# Nanobody design against an AbiEii/AbiGii family toxin

The target is a bacterial nucleotidyl transferase of the AbiEii/AbiGii toxin family.

Target sequence: MATAFDRLADLLRALNEESVCYILFGGQAVNLHGIPRFTDDIDLFVEPTDENVERLRHALRRLWNDPAIEEIQAVDLRGDYAVIRYGTPDGFPIDLAARIGDAFRFEDVQSETLMVGTVPARVATARMLYRMKRDTMRPIDHADAADLKAKFAINDD

Starting nanobody, numbered sequentially along the chain: QVQLQESGGGLVQPGGSLRLSCIASGRTSSIFAMGWFRQVPGKERTFVSGIEWGTGETYYVNSVKGRFTISRDRAKNTVYLQMNSLKPEDTAVYYCAAAPNKFAIRYWGQGTQVTVSS

This is the structural model for those sequences.
């Protein structure tokens, strides 16, 4: 039985091997920046092209034999606030977004490479995570934003 | 697509109570969460309380825990904020907010003034 860390690494390895354009964000990205918190969700920002989403489906098929993978379509990511939730057969969700209103388009999200075990991952920067989390409906996001701001000396803009 | 209308603000003495209401209309099936922010002139809006529409899970900023209660009526597309033991520092314009997903707030109401004066 794979650990949560192993499941993240396996997913990221599959994404890398299929050349998916993605950026890891959300609570897993906060963990990778050294701010521990429990989270089962894996949040991915993805380029919403038909080609990239096909690569995403190929990556997911390496991990699971699940017909629901075919329901993941680029057109469903192109709305200003569109989110696709894929419930994996292993019981954890992957949330896919390509845009959060006018504030965050895929090309605007600043990222860097961090290691998940031996797997390199594109991960939203601490400053980008702060900006994404400070104005949500969830206090856990606001707490993450405060911790990121303190740890990385982030200034408001 | 979604319009929010607040009501229930007013003037109250310290220790008093008010109940705010926010009615959502339009494409309300897209709502993931609703809640309340407040703003004092010259400062940014700050989170007060929220409720996830599907699960009913509630959230509060620490300064209002035990004093404020958020609730929803799904049939009426309405969120309520019961504000008890009000303090002068609770004085603000209270804004209803609605989020289409866990990542963003998209819709805001016009605001309702709450004034707690000694």
């Amino acid at each position: 039985m794979a650990t949560a860390f192993d499941r993240l690494a396996d997913l990221l390895r599959a994404l890398n091997e299929e050349s998916v354009c993605y950026i890891l964000f959300g609570g897993q990205a906060v963990n990778l920046h050294g701010i521990p918190r429990f989270t089962d969700d894996i949040d991915l920002f993805v380029e919403p092209t038909d080609e990239n989403v096909e690569r995403l489906r190929h990556a997911l098929r390496r991990l699971w034999n699940d017909p629901a993978i075919e329901e993941i379509q680029a057109v469903d990511l192109r709305g200003d606030y569109a989110v696709i939730r894929y419930g994996t057969p292993d019981g954890f969700p992957i949330d896919l977004a390509a845009r959060i209103g006018d504030a965050f388009r895929f090309e605007d999200v600043q990222s860097e490479t961090l290691m998940v075990g031996t797997v390199p991952a594109r991960v939203a920067t601490a400053r980008m995570l702060y900006r994404m989390k400070r104005d949500t409906m969830r206090p856990i996001d606001h707490a993450d934003a405060a911790d990121l701001k303190a740890k990385f000396a982030i200034n408001d803009d | 697509q979604v319009q929010l209308q607040e009501s229930g603000g007013g003037l109250v003495q310290p220790g008093g109570s008010l109940r705010l209401s926010c009615i959502a209309s339009g494409r309300t099936s897209s709502i993931f969460a609703m809640g309340w922010f407040r703003q004092v002139p010259g400062k940014e809006r700050t989170f007060v309380s929220g409720i996830e529409w599907g699960t009913g899970e509630t959230y509060y900023v620490n300064s209002v825990k035990g004093r404020f209660t958020i609730s929803r009526d799904r049939a009426k597309n309405t969120v309520y904020l019961q504000m008890n033991s009000l303090k002068p520092e609770d004085t603000a314009v209270y804004y209803c907010a609605a989020a289409p997903n866990k990542f963003a707030i998209r819709y805001w109401g016009q605001g309702t003034q709450v004034t707690v004066s000694s």

All structures here are modeled, and the effects on binding are estimates that no experiment has tested.

## CDR3 and neighboring CDR1

The first variant changes binder proline 100, which rests against target Tyr81, to phenylalanine. In silico, its affinity falls far below that of the starting design, which remains the template. Phe100 still meets Tyr81, so the contacts do not explain the drop; proline may help hold CDR3 in shape.

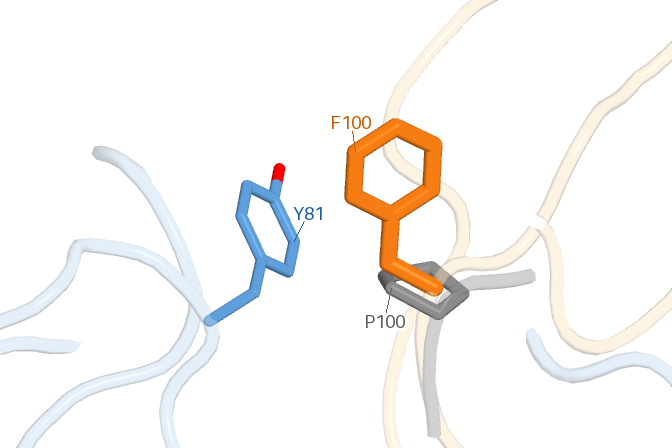
Proline 100 to phenylalanine beside target Tyr81, with the old side chain gray, the new one orange and target residues blue. Dashes in these pictures mark polar contacts in a single prediction; the text counts only contacts that most of the models share.

Next come alanine 97 to isoleucine and phenylalanine 103 to arginine. Binder Ala97 only grazes target Met137, while Phe103 sits against target Phe25, Asp43, Val83 and Ile100. What the pair does, in the model, is sharply reduce binding. No reliable complex emerges. A charge may suit this largely hydrophobic pocket poorly, but either change could be responsible.

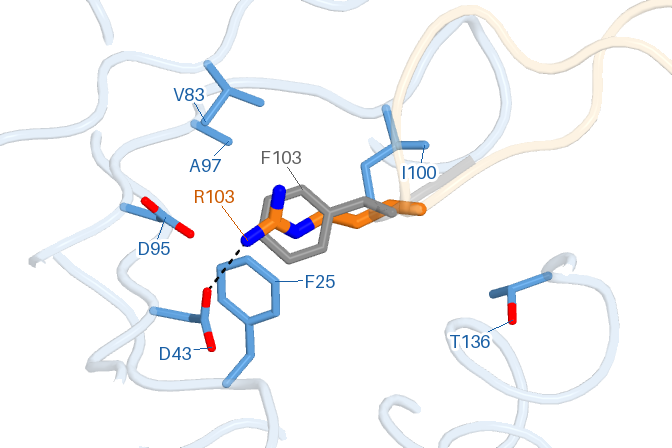
Phenylalanine 103 to arginine among target Phe25, Asp43, Val83 and Ile100.

In CDR1, methionine 34, which makes little contact with target Met137, changes to valine. Swapped into the template, this change is predicted to boost binding, and it is carried forward. Val34 is just as peripheral, so any benefit may come from packing within the nanobody.

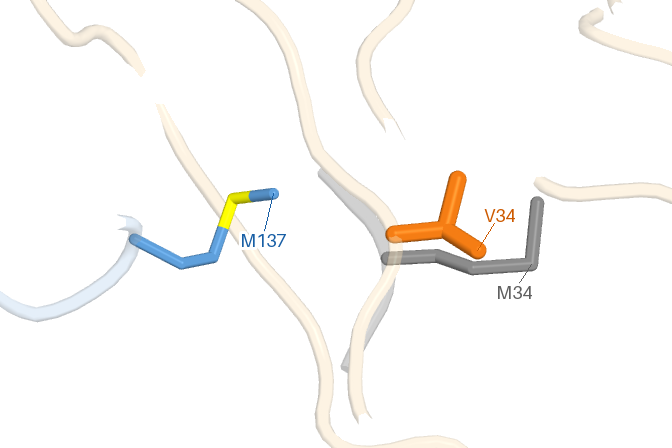
Methionine 34 to valine near target Met137.

## The Phe25 pocket and the Met137 loop

Phenylalanine 103 to tyrosine, in the pocket, is combined with isoleucine 105 to alanine, at a residue lying against target Thr136 and Met137. Computed affinity declines steeply relative to the template. Tyr103 keeps the pocket contacts and adds a hydrogen bond to target Asp43, but Ala105 hardly reaches the target. Binder Phe37 now meets target Asp135 and Met137, and binder Arg45 forms a salt bridge with Asp135, apparently without making up for the lost isoleucine packing.

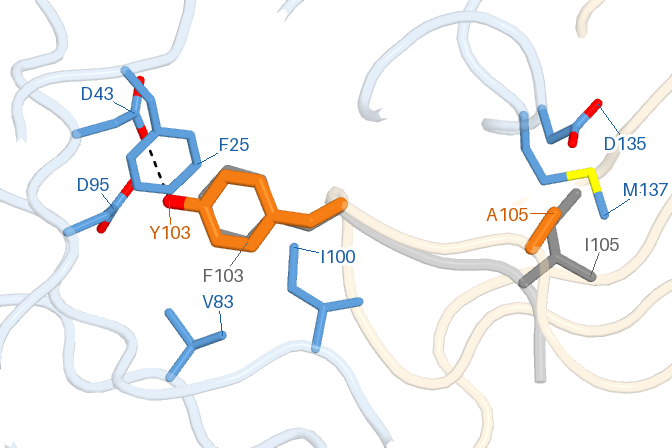
Phenylalanine 103 to tyrosine and isoleucine 105 to alanine, with target Phe25, Asp43, Asp135 and Met137.

Phenylalanine 103 to tyrosine returns, now with arginine 106 to glutamine, at a position touching target Tyr81. The predicted effect is stronger binding, and both changes join the template. Tyr103 again adds a hydrogen bond to Asp43 while preserving the ring's packing, and Gln106 stays against Tyr81. Neither can be credited alone, but the result points to Ala105 as the previous variant's likely liability.

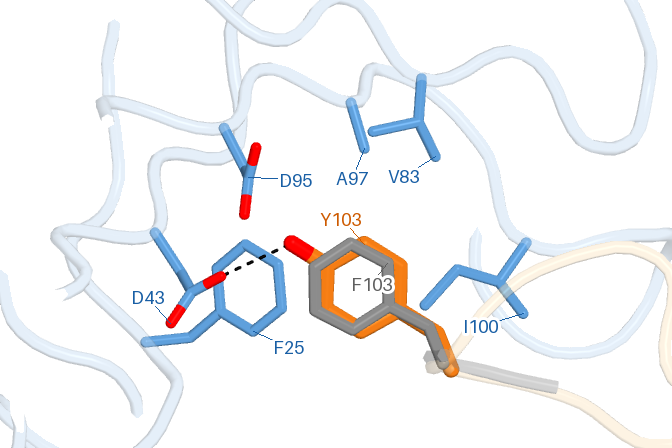
Phenylalanine 103 to tyrosine among target Phe25, Asp43, Val83 and Ile100.

The next change is tyrosine 103 to glutamine, replacing the ring that occupies the pocket and bonds to Asp43. Placed in the template, it severely impairs modeled binding. Gln103 reaches target Phe25 and Ile100 but loses Val83 and Asp43, suggesting that a flexible polar chain cannot stand in for the ring.

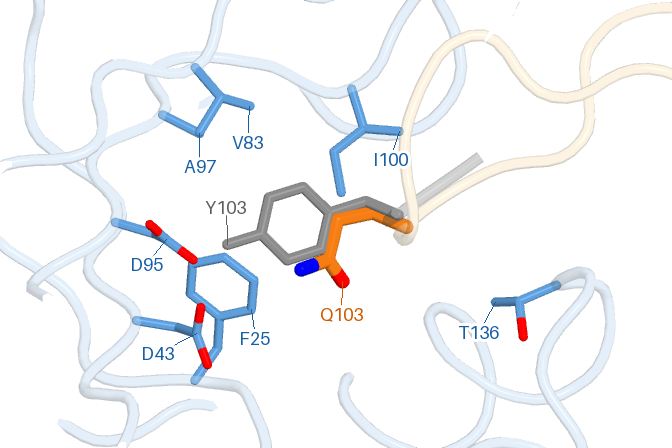
Tyrosine 103 to glutamine, with target Phe25, Asp43, Val83 and Ile100.

At the same pocket position, tyrosine 103 changes to isoleucine. In silico, affinity drops far below the template's. Ile103 keeps target Phe25, Val83 and Ile100 but loses Asp43 entirely. Hydrophobicity alone seems insufficient without the reach and flat face of a ring.

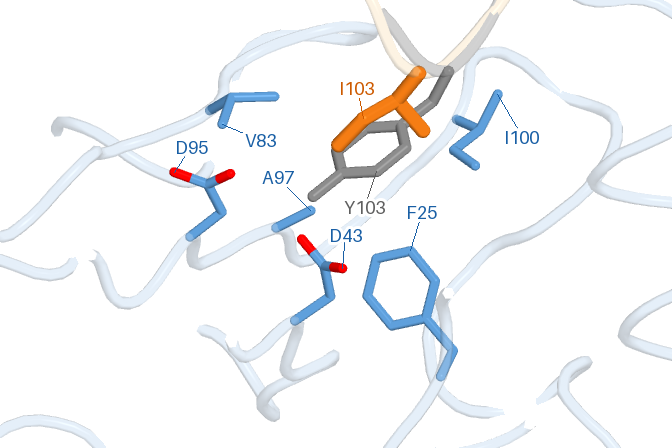
Tyrosine 103 to isoleucine, with target Phe25, Asp43, Val83 and Ile100.

Another variant pairs tyrosine 59 to histidine, a CDR2 position against target Pro139, with isoleucine 105 to alanine, beside target Thr136 and Met137. What these changes do, by prediction, is reduce binding. His59 retains Pro139, while Ala105 trades side-chain packing for a backbone hydrogen bond to target Asp135. Binder Phe37 gains contacts, but Tyr103 no longer packs against Asp43, nor Ala104 against Tyr81. CDR3 may settle differently without the isoleucine, though His59 could contribute to the loss.

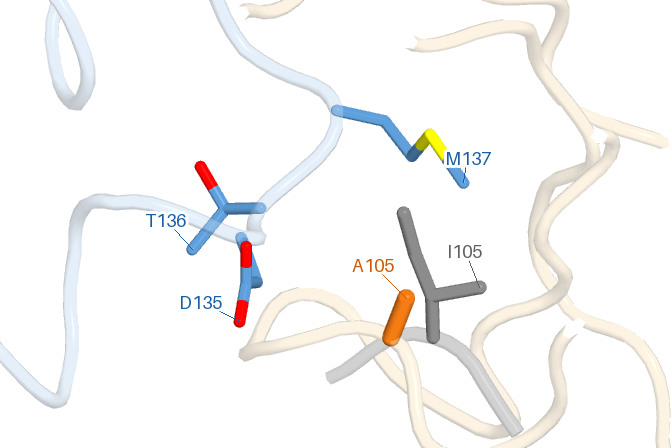
Isoleucine 105 to alanine beside target Asp135, Thr136 and Met137.

## Tyr81, the acidic patch and adjoining surfaces

Proline 100 to isoleucine and glutamine 106 to tryptophan both alter binder residues that touch target Tyr81. Introduced into the template, they greatly weaken predicted binding. The model finds no dependable pose. A need for proline would fit the earlier Phe100 result, but the bulky tryptophan may also interfere.

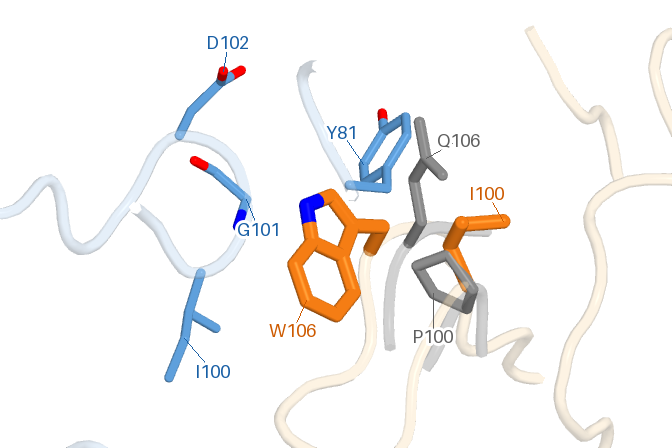
Proline 100 to isoleucine and glutamine 106 to tryptophan, with target Tyr81 and Ile100.

Lysine 102 to leucine replaces a residue that forms salt bridges with target Asp41, Asp43 and Asp95, close to the positively charged Arg85 and Arg138. Computed affinity declines sharply from the template's. Leu102 touches only Arg138, and a new hydrogen bond from binder Tyr103 to Asp95 does not compensate. The acidic cluster evidently favors a positive partner despite the nearby arginines.

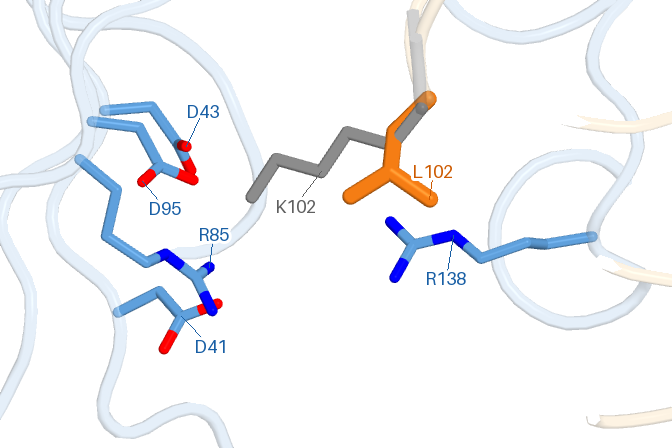
Lysine 102 to leucine among target Asp41, Asp43, Arg85, Asp95 and Arg138.

Isoleucine 105, in contact with target Thr136 and Met137, changes to tyrosine. The modeled effect is a large loss of binding. With no trustworthy pose, the cause is uncertain, but alongside the alanine variants it suggests a space that fits a medium-sized aliphatic side chain.

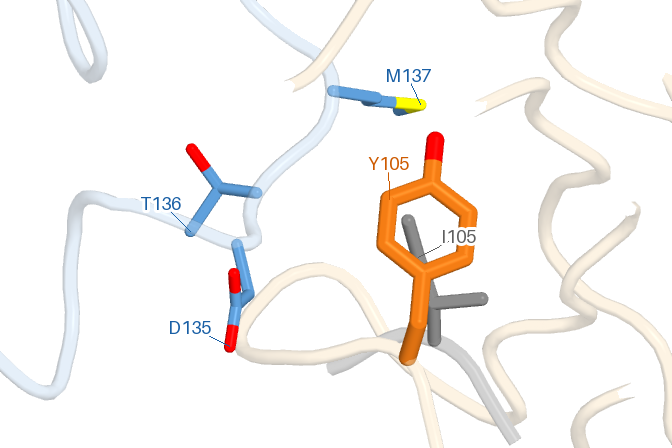
Isoleucine 105 to tyrosine beside target Asp135, Thr136 and Met137.

Back in the Phe25 pocket, tyrosine 103, the hydrogen-bond partner of target Asp43, changes to lysine. Swapped into the template, it is expected to impair binding severely. The complex cannot be placed with confidence. Although aspartates lie nearby, charge is probably no substitute for aromatic packing here.

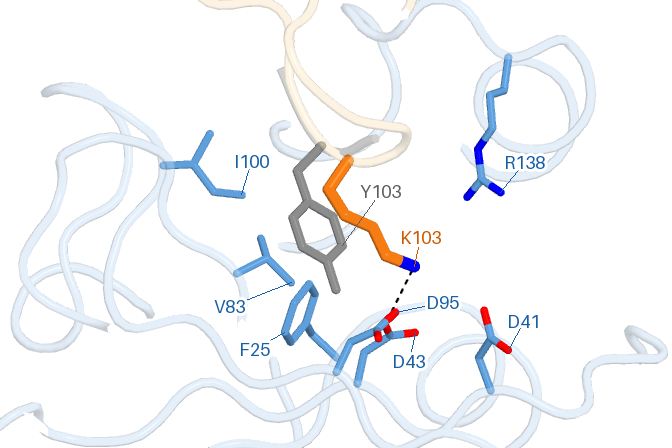
Tyrosine 103 to lysine, with target Phe25, Asp41, Asp43, Val83 and Asp95.

## CDR1 and CDR2 around Met137 and Pro139

Tyrosine 59, which lies against target Pro139, changes to leucine. In silico, affinity declines relative to the template. Leu59 still touches Pro139, and binder Phe37 picks up target His142. Aromatic rings often stack well on proline, so tyrosine's broad face may simply fit better.

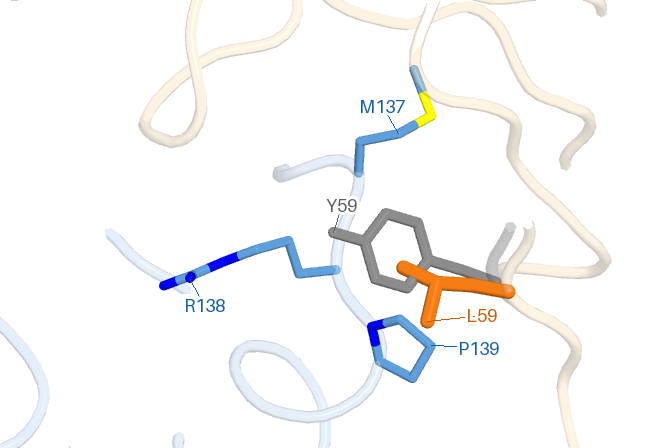
Tyrosine 59 to leucine beside target Met137, Arg138 and Pro139.

Glycine 35 to phenylalanine, at a position just brushing target Met137, comes with tyrosine 103 to tryptophan in the Phe25 pocket. What they do together, in the model, is strongly reduce binding. No credible pose results. Both add bulk, and either could cause crowding.

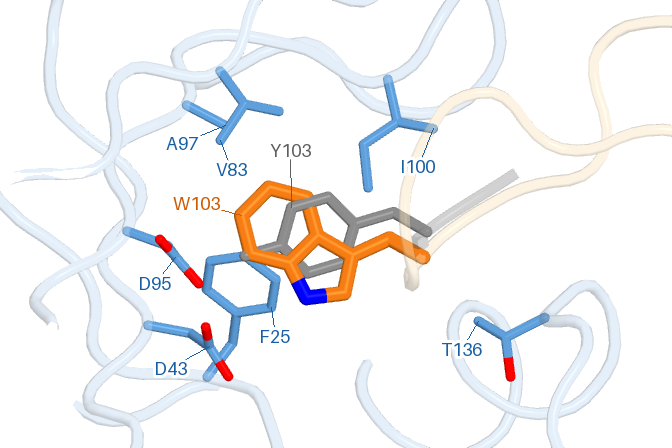
Tyrosine 103 to tryptophan among target Phe25, Asp43, Val83 and Ile100.

In CDR2, glycine 50, which scarcely contacts target Met137, changes to serine. Added to the template, it boosts predicted binding and is kept. Ser50 packs against Met137 and hydrogen bonds to its backbone, probably filling a small gap. Binder Lys102 also loses its contact with the like-charged target Arg138, which may help.

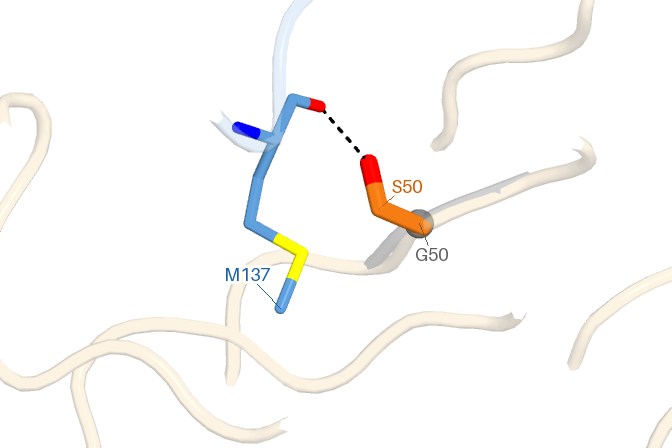
Glycine 50 to serine beside target Met137.

## The resulting interface

The best design carries methionine 34 to valine, glycine 50 to serine, phenylalanine 103 to tyrosine and arginine 106 to glutamine. Its interface is modeled with confidence, and its predicted binding is far better than the starting design's.

Final sequence: QVQLQESGGGLVQPGGSLRLSCIASGRTSSIFAVGWFRQVPGKERTFVSSIEWGTGETYYVNSVKGRFTISRDRAKNTVYLQMNSLKPEDTAVYYCAAAPNKYAIQYWGQGTQVTVSS

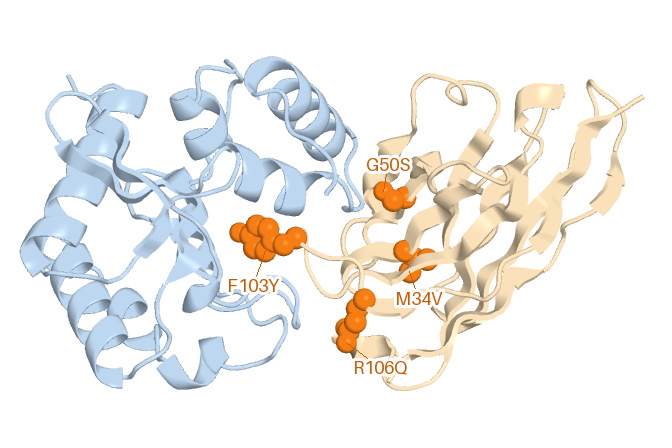
The final complex, with the target pale blue, the binder pale orange and side chains that differ from the start as orange spheres.

The predictions favor a CDR3 that presents a positive charge next to an aromatic ring. Binder Lys102 engages target Asp41, Asp43 and Asp95, while Tyr103 fills the pocket of target Phe25, Val83 and Ile100 and bonds to Asp43. Phenylalanine is also accommodated at 103. Near target Tyr81, the models favor keeping binder Pro100, with Asn101 bonding to the target backbone and glutamine acceptable at 106.

Around target Met137 and Pro139, they favor a medium-sized aliphatic residue at binder position 105, a small hydrogen-bonding one at 50 and tyrosine at 59, with valine at 34 behind the interface. They argue against removing the charge at 102, putting a nonaromatic residue at 103, replacing Pro100, or markedly shrinking or enlarging Ile105. Added bulk at binder positions 35, 97 and 106, and tryptophan at 103, also warrant caution, though each appears only in a paired change.